# Designing a minibinder against a transposase zinc-finger protein

The target is the transposase IS204/IS1001/IS1096/IS1165 zinc-finger domain-containing protein from Candidatus Competibacteraceae.

Target sequence, possibly a single domain: MTENEVFEMILGIKEIQVDRVDWQDQSLHIHCSSIFEETLCPHCLKKRQVVNQTYERSFRDLPIAGKEVYVHLNQRQFYCPDCDRYFNESFSFVDPKRTMTRRYERYVYECCKASTIQKISAQEVNAH

Starting binder: MEEIDEEIKELFKKVVEFMQDKDEFAVEDLLAKLFKVFMKFKKLIKKASNNGGIDDEEMKKIIEELEEVKEEFRKLEEEAEEKQ

This is the structural model for those sequences.
């Protein structure tokens, strides 16, 4: 089992493969690519493969072994000739235009909620 | 060797599926522990390939750590079933 295969399992994202993992002192950079040449048009549900343009995306994900984790991939924009529309491929792991994975957003939200509760509790103790 | 590699792979799949379906935050620490076990195992295999032998004590410790991760995961699974 290769390092790339382990990170594919940890990410748990079926539509991507891991191409390279860069280990840095405080961060881990996982470079990915889409494994499917085609995607479904969200309007007509037909397979499309004509790529109009690509967008470099970087997404913050859950930390591993104390390192900040970044997932890097190109998001593709496709053209649907039947609908005469452009659409961006969607990913199962992130909401549109976000820079954090859904699971990392939940992690940050829970950390912030816990920290706020801790601050309130400390203030109540000190009010004696 | 191949059996341990497959066991780690299968455990990763199960833990990630559980995280996605049930409770992602309860398994974050478990994933970190499993990743550390994997890295120790890969380092051991690389050393064995270079030096022509497996360190039996290091392998034993890796297996023990893997079994600890499996037990922690089993406990999390049981807790999730009790809530249903």

All structures and outcomes here are computed predictions, untested by experiment.

## 1. M19L and E28M

The first mutant changes Met19 in binder helix 1 and Glu28 in helix 2. Neither has known contacts, because the starting design, our first incumbent, cannot be placed reliably on the target. Is it true that predicted binding changes very little?

It is. The mutant's placement is also uncertain, and neither swap is kept.

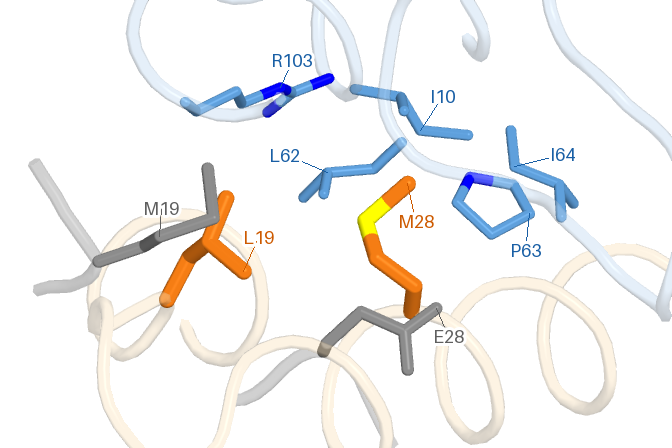
E28M and M19L near target Ile10, Leu62, Pro63, Ile64 and Arg103, with old side chains gray, new ones orange and target residues blue. The close-ups each come from a single predicted structure, whose polar contacts are dashed; a bond that most other predictions lack is treated as absent in the text.

## 2. F25Y and F38S

On binder helix 2, Phe25 gains a hydroxyl and Phe38 shrinks to serine, both without established partners. Does this strengthen the modelled hold on the target?

No, predicted binding weakens. Losing hydrophobic character may hurt, but there is no dependable structure to confirm it, and either swap could be responsible.

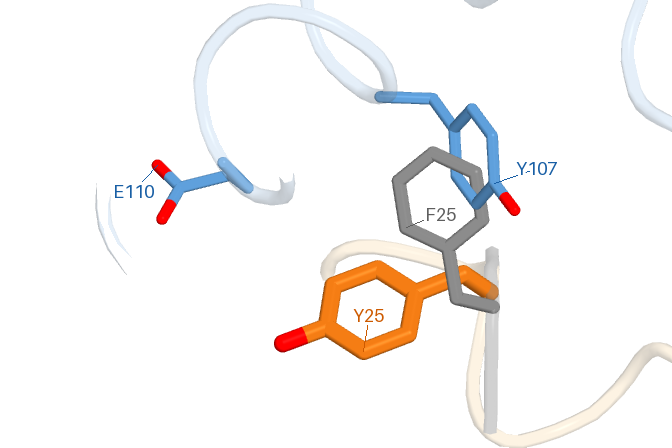
F25Y near target Tyr107 and Glu110, with the old binder laid onto the new pose.

## 3. K13R

Binder Lys13, on helix 1 with its contacts unresolved, becomes arginine. Is that positive, negative or null for predicted affinity?

Null, most likely. The swap preserves a long, positively charged side chain, and the docking stays uncertain.

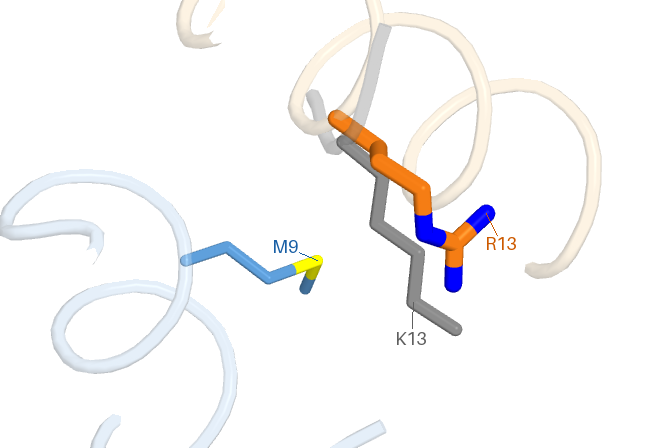
K13R beside target Met9.

## 4. F25V

Binder Phe25, still without a defined partner, becomes a small, branched valine. Is it true that this makes little difference?

No, predicted binding deteriorates, with no reliable contacts to explain why. Valine is hydrophobic too, so size, shape or helix preference may matter here.

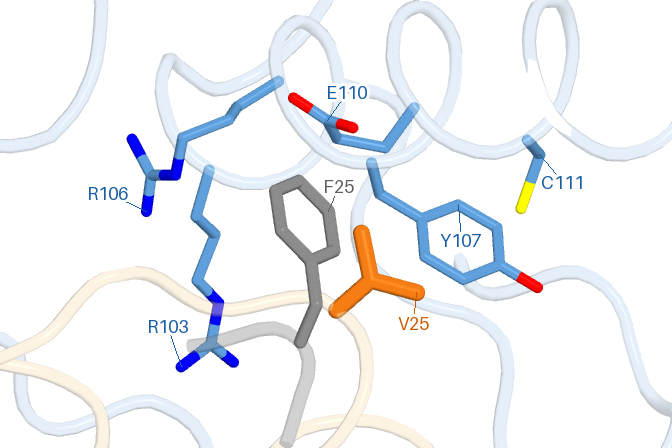
F25V near target Arg103, Arg106, Tyr107, Glu110 and Cys111.

## 5. I8L and E24M

Binder Ile8 in helix 1 becomes leucine, and Glu24 in helix 2 becomes methionine. Neither has assignable contacts beforehand. Does the pair tighten the binder's grip?

Yes, predicted binding strengthens, and this mutant becomes the incumbent. The binder now has a defined position, with Met24 against target Leu62, Arg106 and Tyr107, and Leu8 just grazing target Met1. A flexible, nonpolar side chain plausibly suits the leucine and tyrosine better than a carboxylate does, though the swaps are not tested separately.

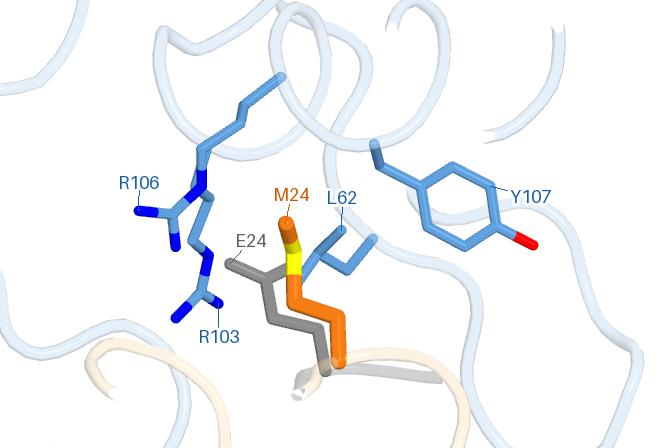
E24M among target Leu62, Arg103, Arg106 and Tyr107, with the old binder superimposed on the new pose.

## 6. F35Y

Phe35, on binder helix 2, rests against target Val6, Phe7 and Trp23. How does tyrosine here rate for predicted affinity?

Positive, most likely, and the swap is kept. Tyr35 retains those partners while also packing against target Glu3 and hydrogen-bonding to it. The likely benefit is a polar contact added at the edge of a hydrophobic patch without giving up the ring.

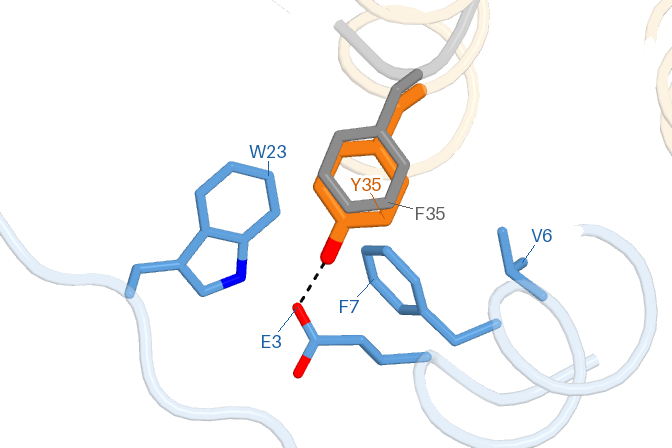
F35Y with target Glu3, Val6, Phe7 and Trp23.

## 7. F12M and A32L

Binder Phe12 in helix 1 lies against target Met1, Val6 and Met9, while Ala32 in helix 2 meets target Ala65. Do methionine and leucine, respectively, strengthen the hold?

No, predicted binding gets far weaker, and the binder loses its well-defined placement. Removing the ring may cost packing, or leucine may crowd a space that fits alanine. This mutant cannot distinguish the two.

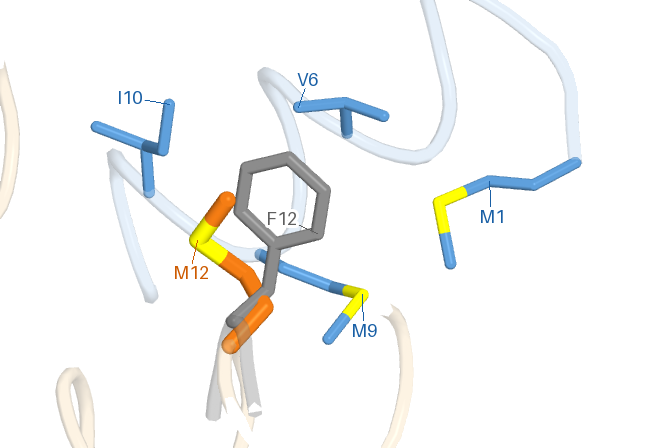
F12M near target Met1, Val6, Met9 and Ile10.

## 8. V16P and E28M

Binder Val16 in helix 1 contacts target Ile10. Binder Glu28 touches target Pro63 and hydrogen-bonds to the backbone of target Gly66. Is it true that proline and methionine here change little?

No, predicted binding improves greatly, giving a new incumbent. Pro16 sits against target Gly12, and Met28 against target Pro63 and Tyr107. Binder Met24 now reaches target Glu110, and binder Leu31 meets target Ile64. Meanwhile, binder Ala32, Tyr35 and Phe38 stop packing against target Ala65, Glu3 and Thr2, respectively.

These shifts suggest that the binder reseats itself. Proline often disrupts helices, but here it may fit snugly against a glycine in a target loop. Neither swap earns sole credit, since the earlier test of E28M involved a different partner and background.

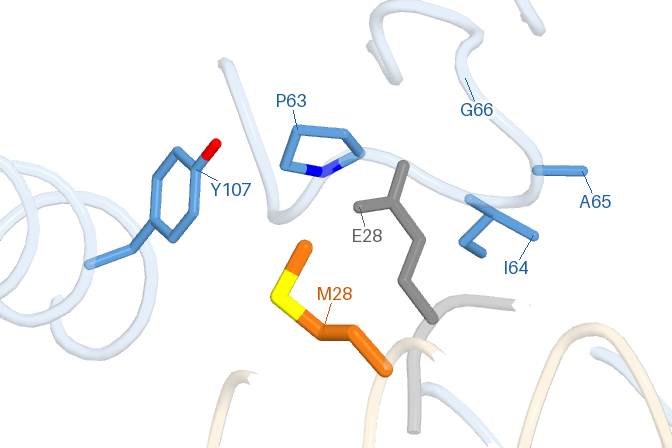
E28M beside target Pro63, Ile64, Ala65, Gly66 and Tyr107.

## 9. P16Q

Binder Pro16, nestled against target Gly12, becomes a longer, polar glutamine. Does the binder hold on more firmly?

No, predicted binding drops sharply. Gln16 still touches Gly12 and hydrogen-bonds to target Arg103, which binder Met24 also reaches, and binder Asp21 gains a salt bridge to target Arg106. However, binder Met24 and Phe25 lose target Glu110, and binder Met28 loses target Pro63. Proline's shape may support packing that the new polar contacts cannot replace.

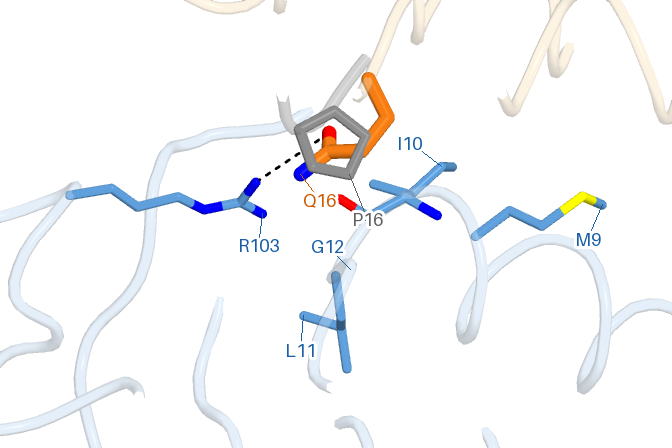
P16Q near target Met9, Ile10, Leu11, Gly12 and Arg103.

## 10. Q20A

Gln20, on binder helix 1, only brushes target Arg106. Is it true that trimming it to alanine hardly affects predicted binding?

Yes, and the incumbent stays. Alanine makes similarly faint contact, suggesting that the amide contributes little.

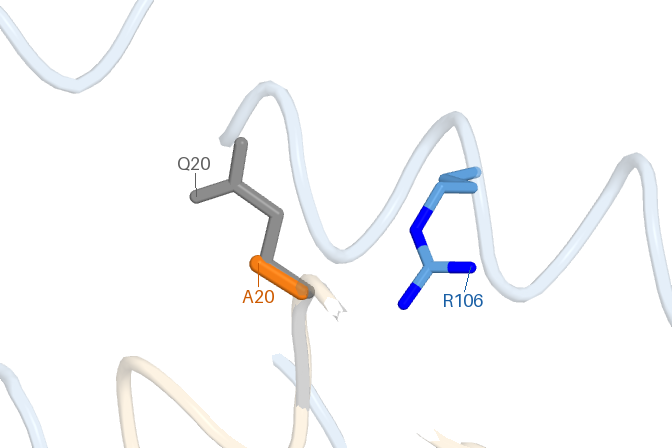
Q20A beside target Arg106.

## 11. K9R and F38Y

Binder Lys9 in helix 1 lies along target Met1 and Met9, and binder Phe38 touches target Met1 and Val6. Do arginine and tyrosine strengthen the interaction?

No, predicted binding stays roughly where it was, so neither is kept. The packing survives, Arg9 forms a salt bridge with target Glu5, and Tyr38 hydrogen-bonds to the target backbone at Met1 and Glu3. Binder Leu8 also settles against Met1. The new polar bonds may merely repay the cost of displacing water.

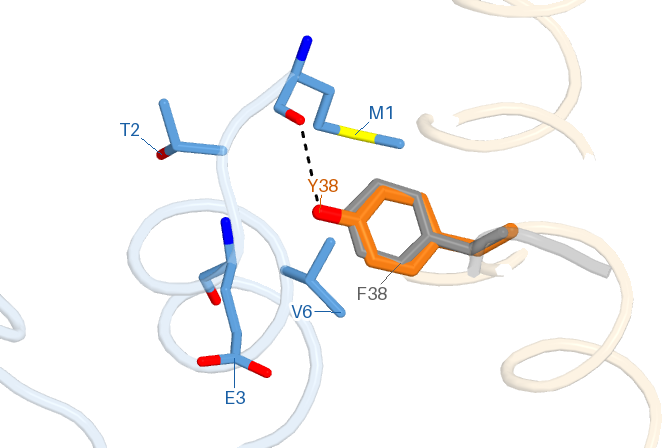
F38Y with target Met1, Thr2, Glu3 and Val6.

## 12. D5E and K9R

Binder Asp5 in helix 1 hydrogen-bonds to the backbone of target Met1. It becomes glutamate, while binder Lys9, against target Met1 and Met9, again becomes arginine. Is the expected effect on affinity positive, negative or null?

Null, most likely. Binder Glu5 keeps the hydrogen bond and, like binder Leu8, gains packing against Met1. Arg9 again pairs with the target's own Glu5, a salt bridge that seems to add little in either mutant.

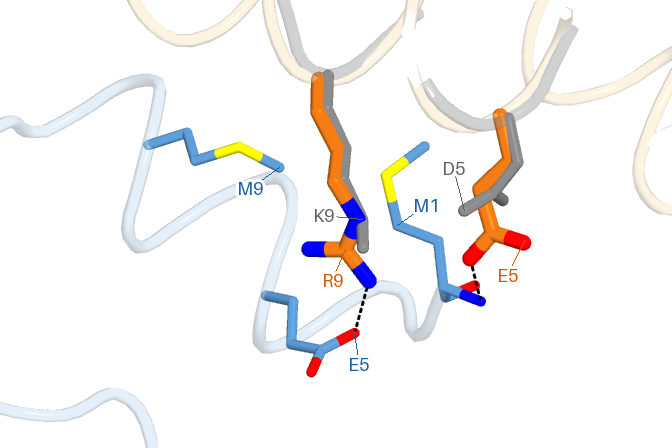
K9R and D5E near target Met1, Glu5 and Met9.

## 13. K42R

Lys42, on binder helix 2, makes glancing contact with target Glu3. Is it true that arginine leaves predicted binding much the same?

It is. Arg42 also only skims Glu3, so this position is probably too peripheral for a conservative swap to matter.

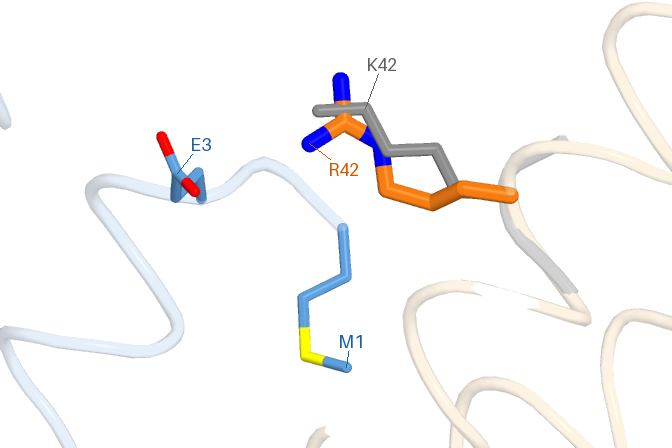
K42R near target Met1 and Glu3.

## 14. K13E and Q20E

Binder Lys13 leans on target Met9, and binder Gln20 grazes target Arg106. Does making both glutamate improve the hold?

No, predicted binding is about level. Glu13 still contacts Met9, and Glu20 forms no salt bridge with Arg106. Together with K13R and Q20A, this suggests that charge matters little at either position.

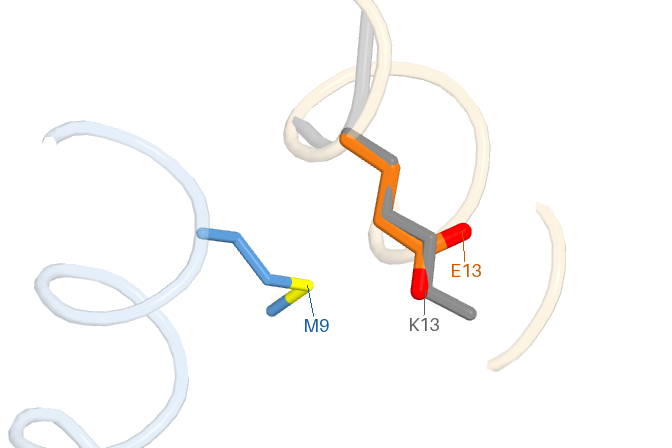
K13E beside target Met9.

## 15. K9L

Binder Lys9, against target Met1 and Met9, becomes hydrophobic leucine. How does that rate for predicted affinity?

Negative, most likely. Leucine touches the same methionines, so the contacts do not explain the loss. Since both arginine mutants hold level, length or positive charge near target Glu5 may be useful.

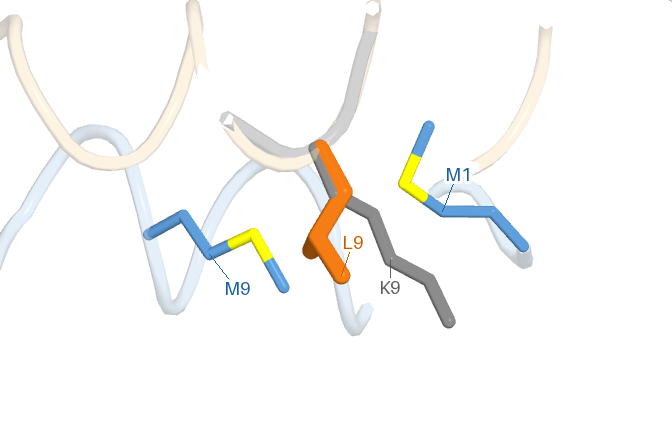
K9L with target Met1 and Met9.

## 16. M24D and Y35L

Binder Met24 contacts target Leu62, Arg106, Tyr107 and Glu110. Binder Tyr35 covers target Val6, Phe7 and Trp23 and hydrogen-bonds to Glu3. Is it true that aspartate and leucine make little difference?

No, predicted binding deteriorates severely. Asp24 finds no lasting partner, Leu35 only brushes target Val6, Phe7, Ile10 and Ile64, and binder Phe25 loses target Glu110. Aspartate probably suits a largely nonpolar site beside a glutamate poorly, while leucine lacks tyrosine's reach and hydroxyl. Their separate costs are unknown.

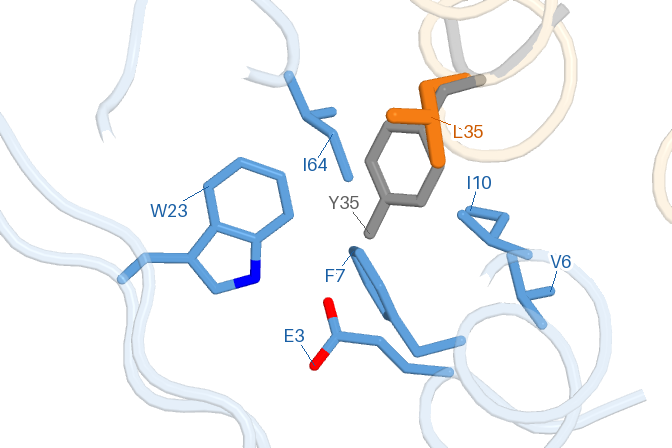
Y35L among target Glu3, Val6, Phe7, Ile10, Trp23 and Ile64.

## Which design comes out ahead?

Mutant 8 does, carrying I8L, V16P, E24M, E28M and F35Y. It has a confidently modelled interface and is predicted to bind far better than the start.

Final sequence: MEEIDEELKELFKKVPEFMQDKDMFAVMDLLAKLYKVFMKFKKLIKKASNNGGIDDEEMKKIIEELEEVKEEFRKLEEEAEEKQ

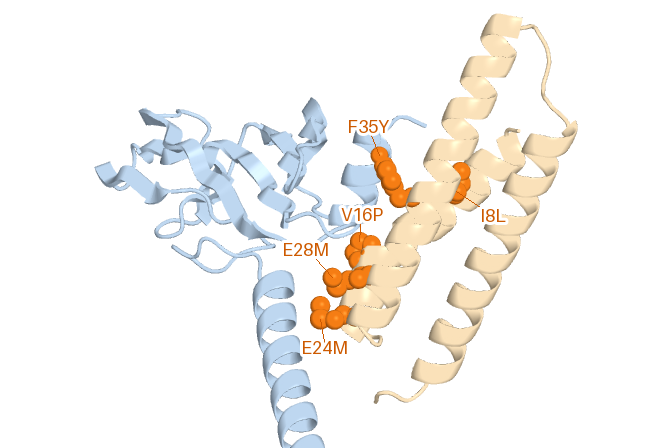
The final complex, with the target pale blue, the binder pale orange and side chains that differ from the start as orange spheres.

## What does this target want from a binder?

The predictions favor broad, mostly nonpolar packing from two binder helices. Binder Phe12, Leu31, Tyr35 and Phe38 cover the target's N-terminal region around Val6 and Ile10. Position 35 does best with an aromatic ring whose hydroxyl reaches target Glu3.

Binder Met19, Met24, Phe25 and Met28 cover the target's Leu62–Pro63 loop and the helix around Tyr107. The favored combination has methionines replacing acids at 24 and 28, phenylalanine at 25, and a compact proline at 16 against target Gly12. Binder position 9 appears to prefer a long, positive side chain, while 13, 20 and 42 tolerate the swaps tried.

The predictions discourage valine at 25, glutamine at 16 and leucine at 9, along with the pairs F25Y/F38S, F12M/A32L and M24D/Y35L. Extra hydrogen bonds and salt bridges do not reliably improve modelled binding, and they appear a poor trade when existing packing is lost.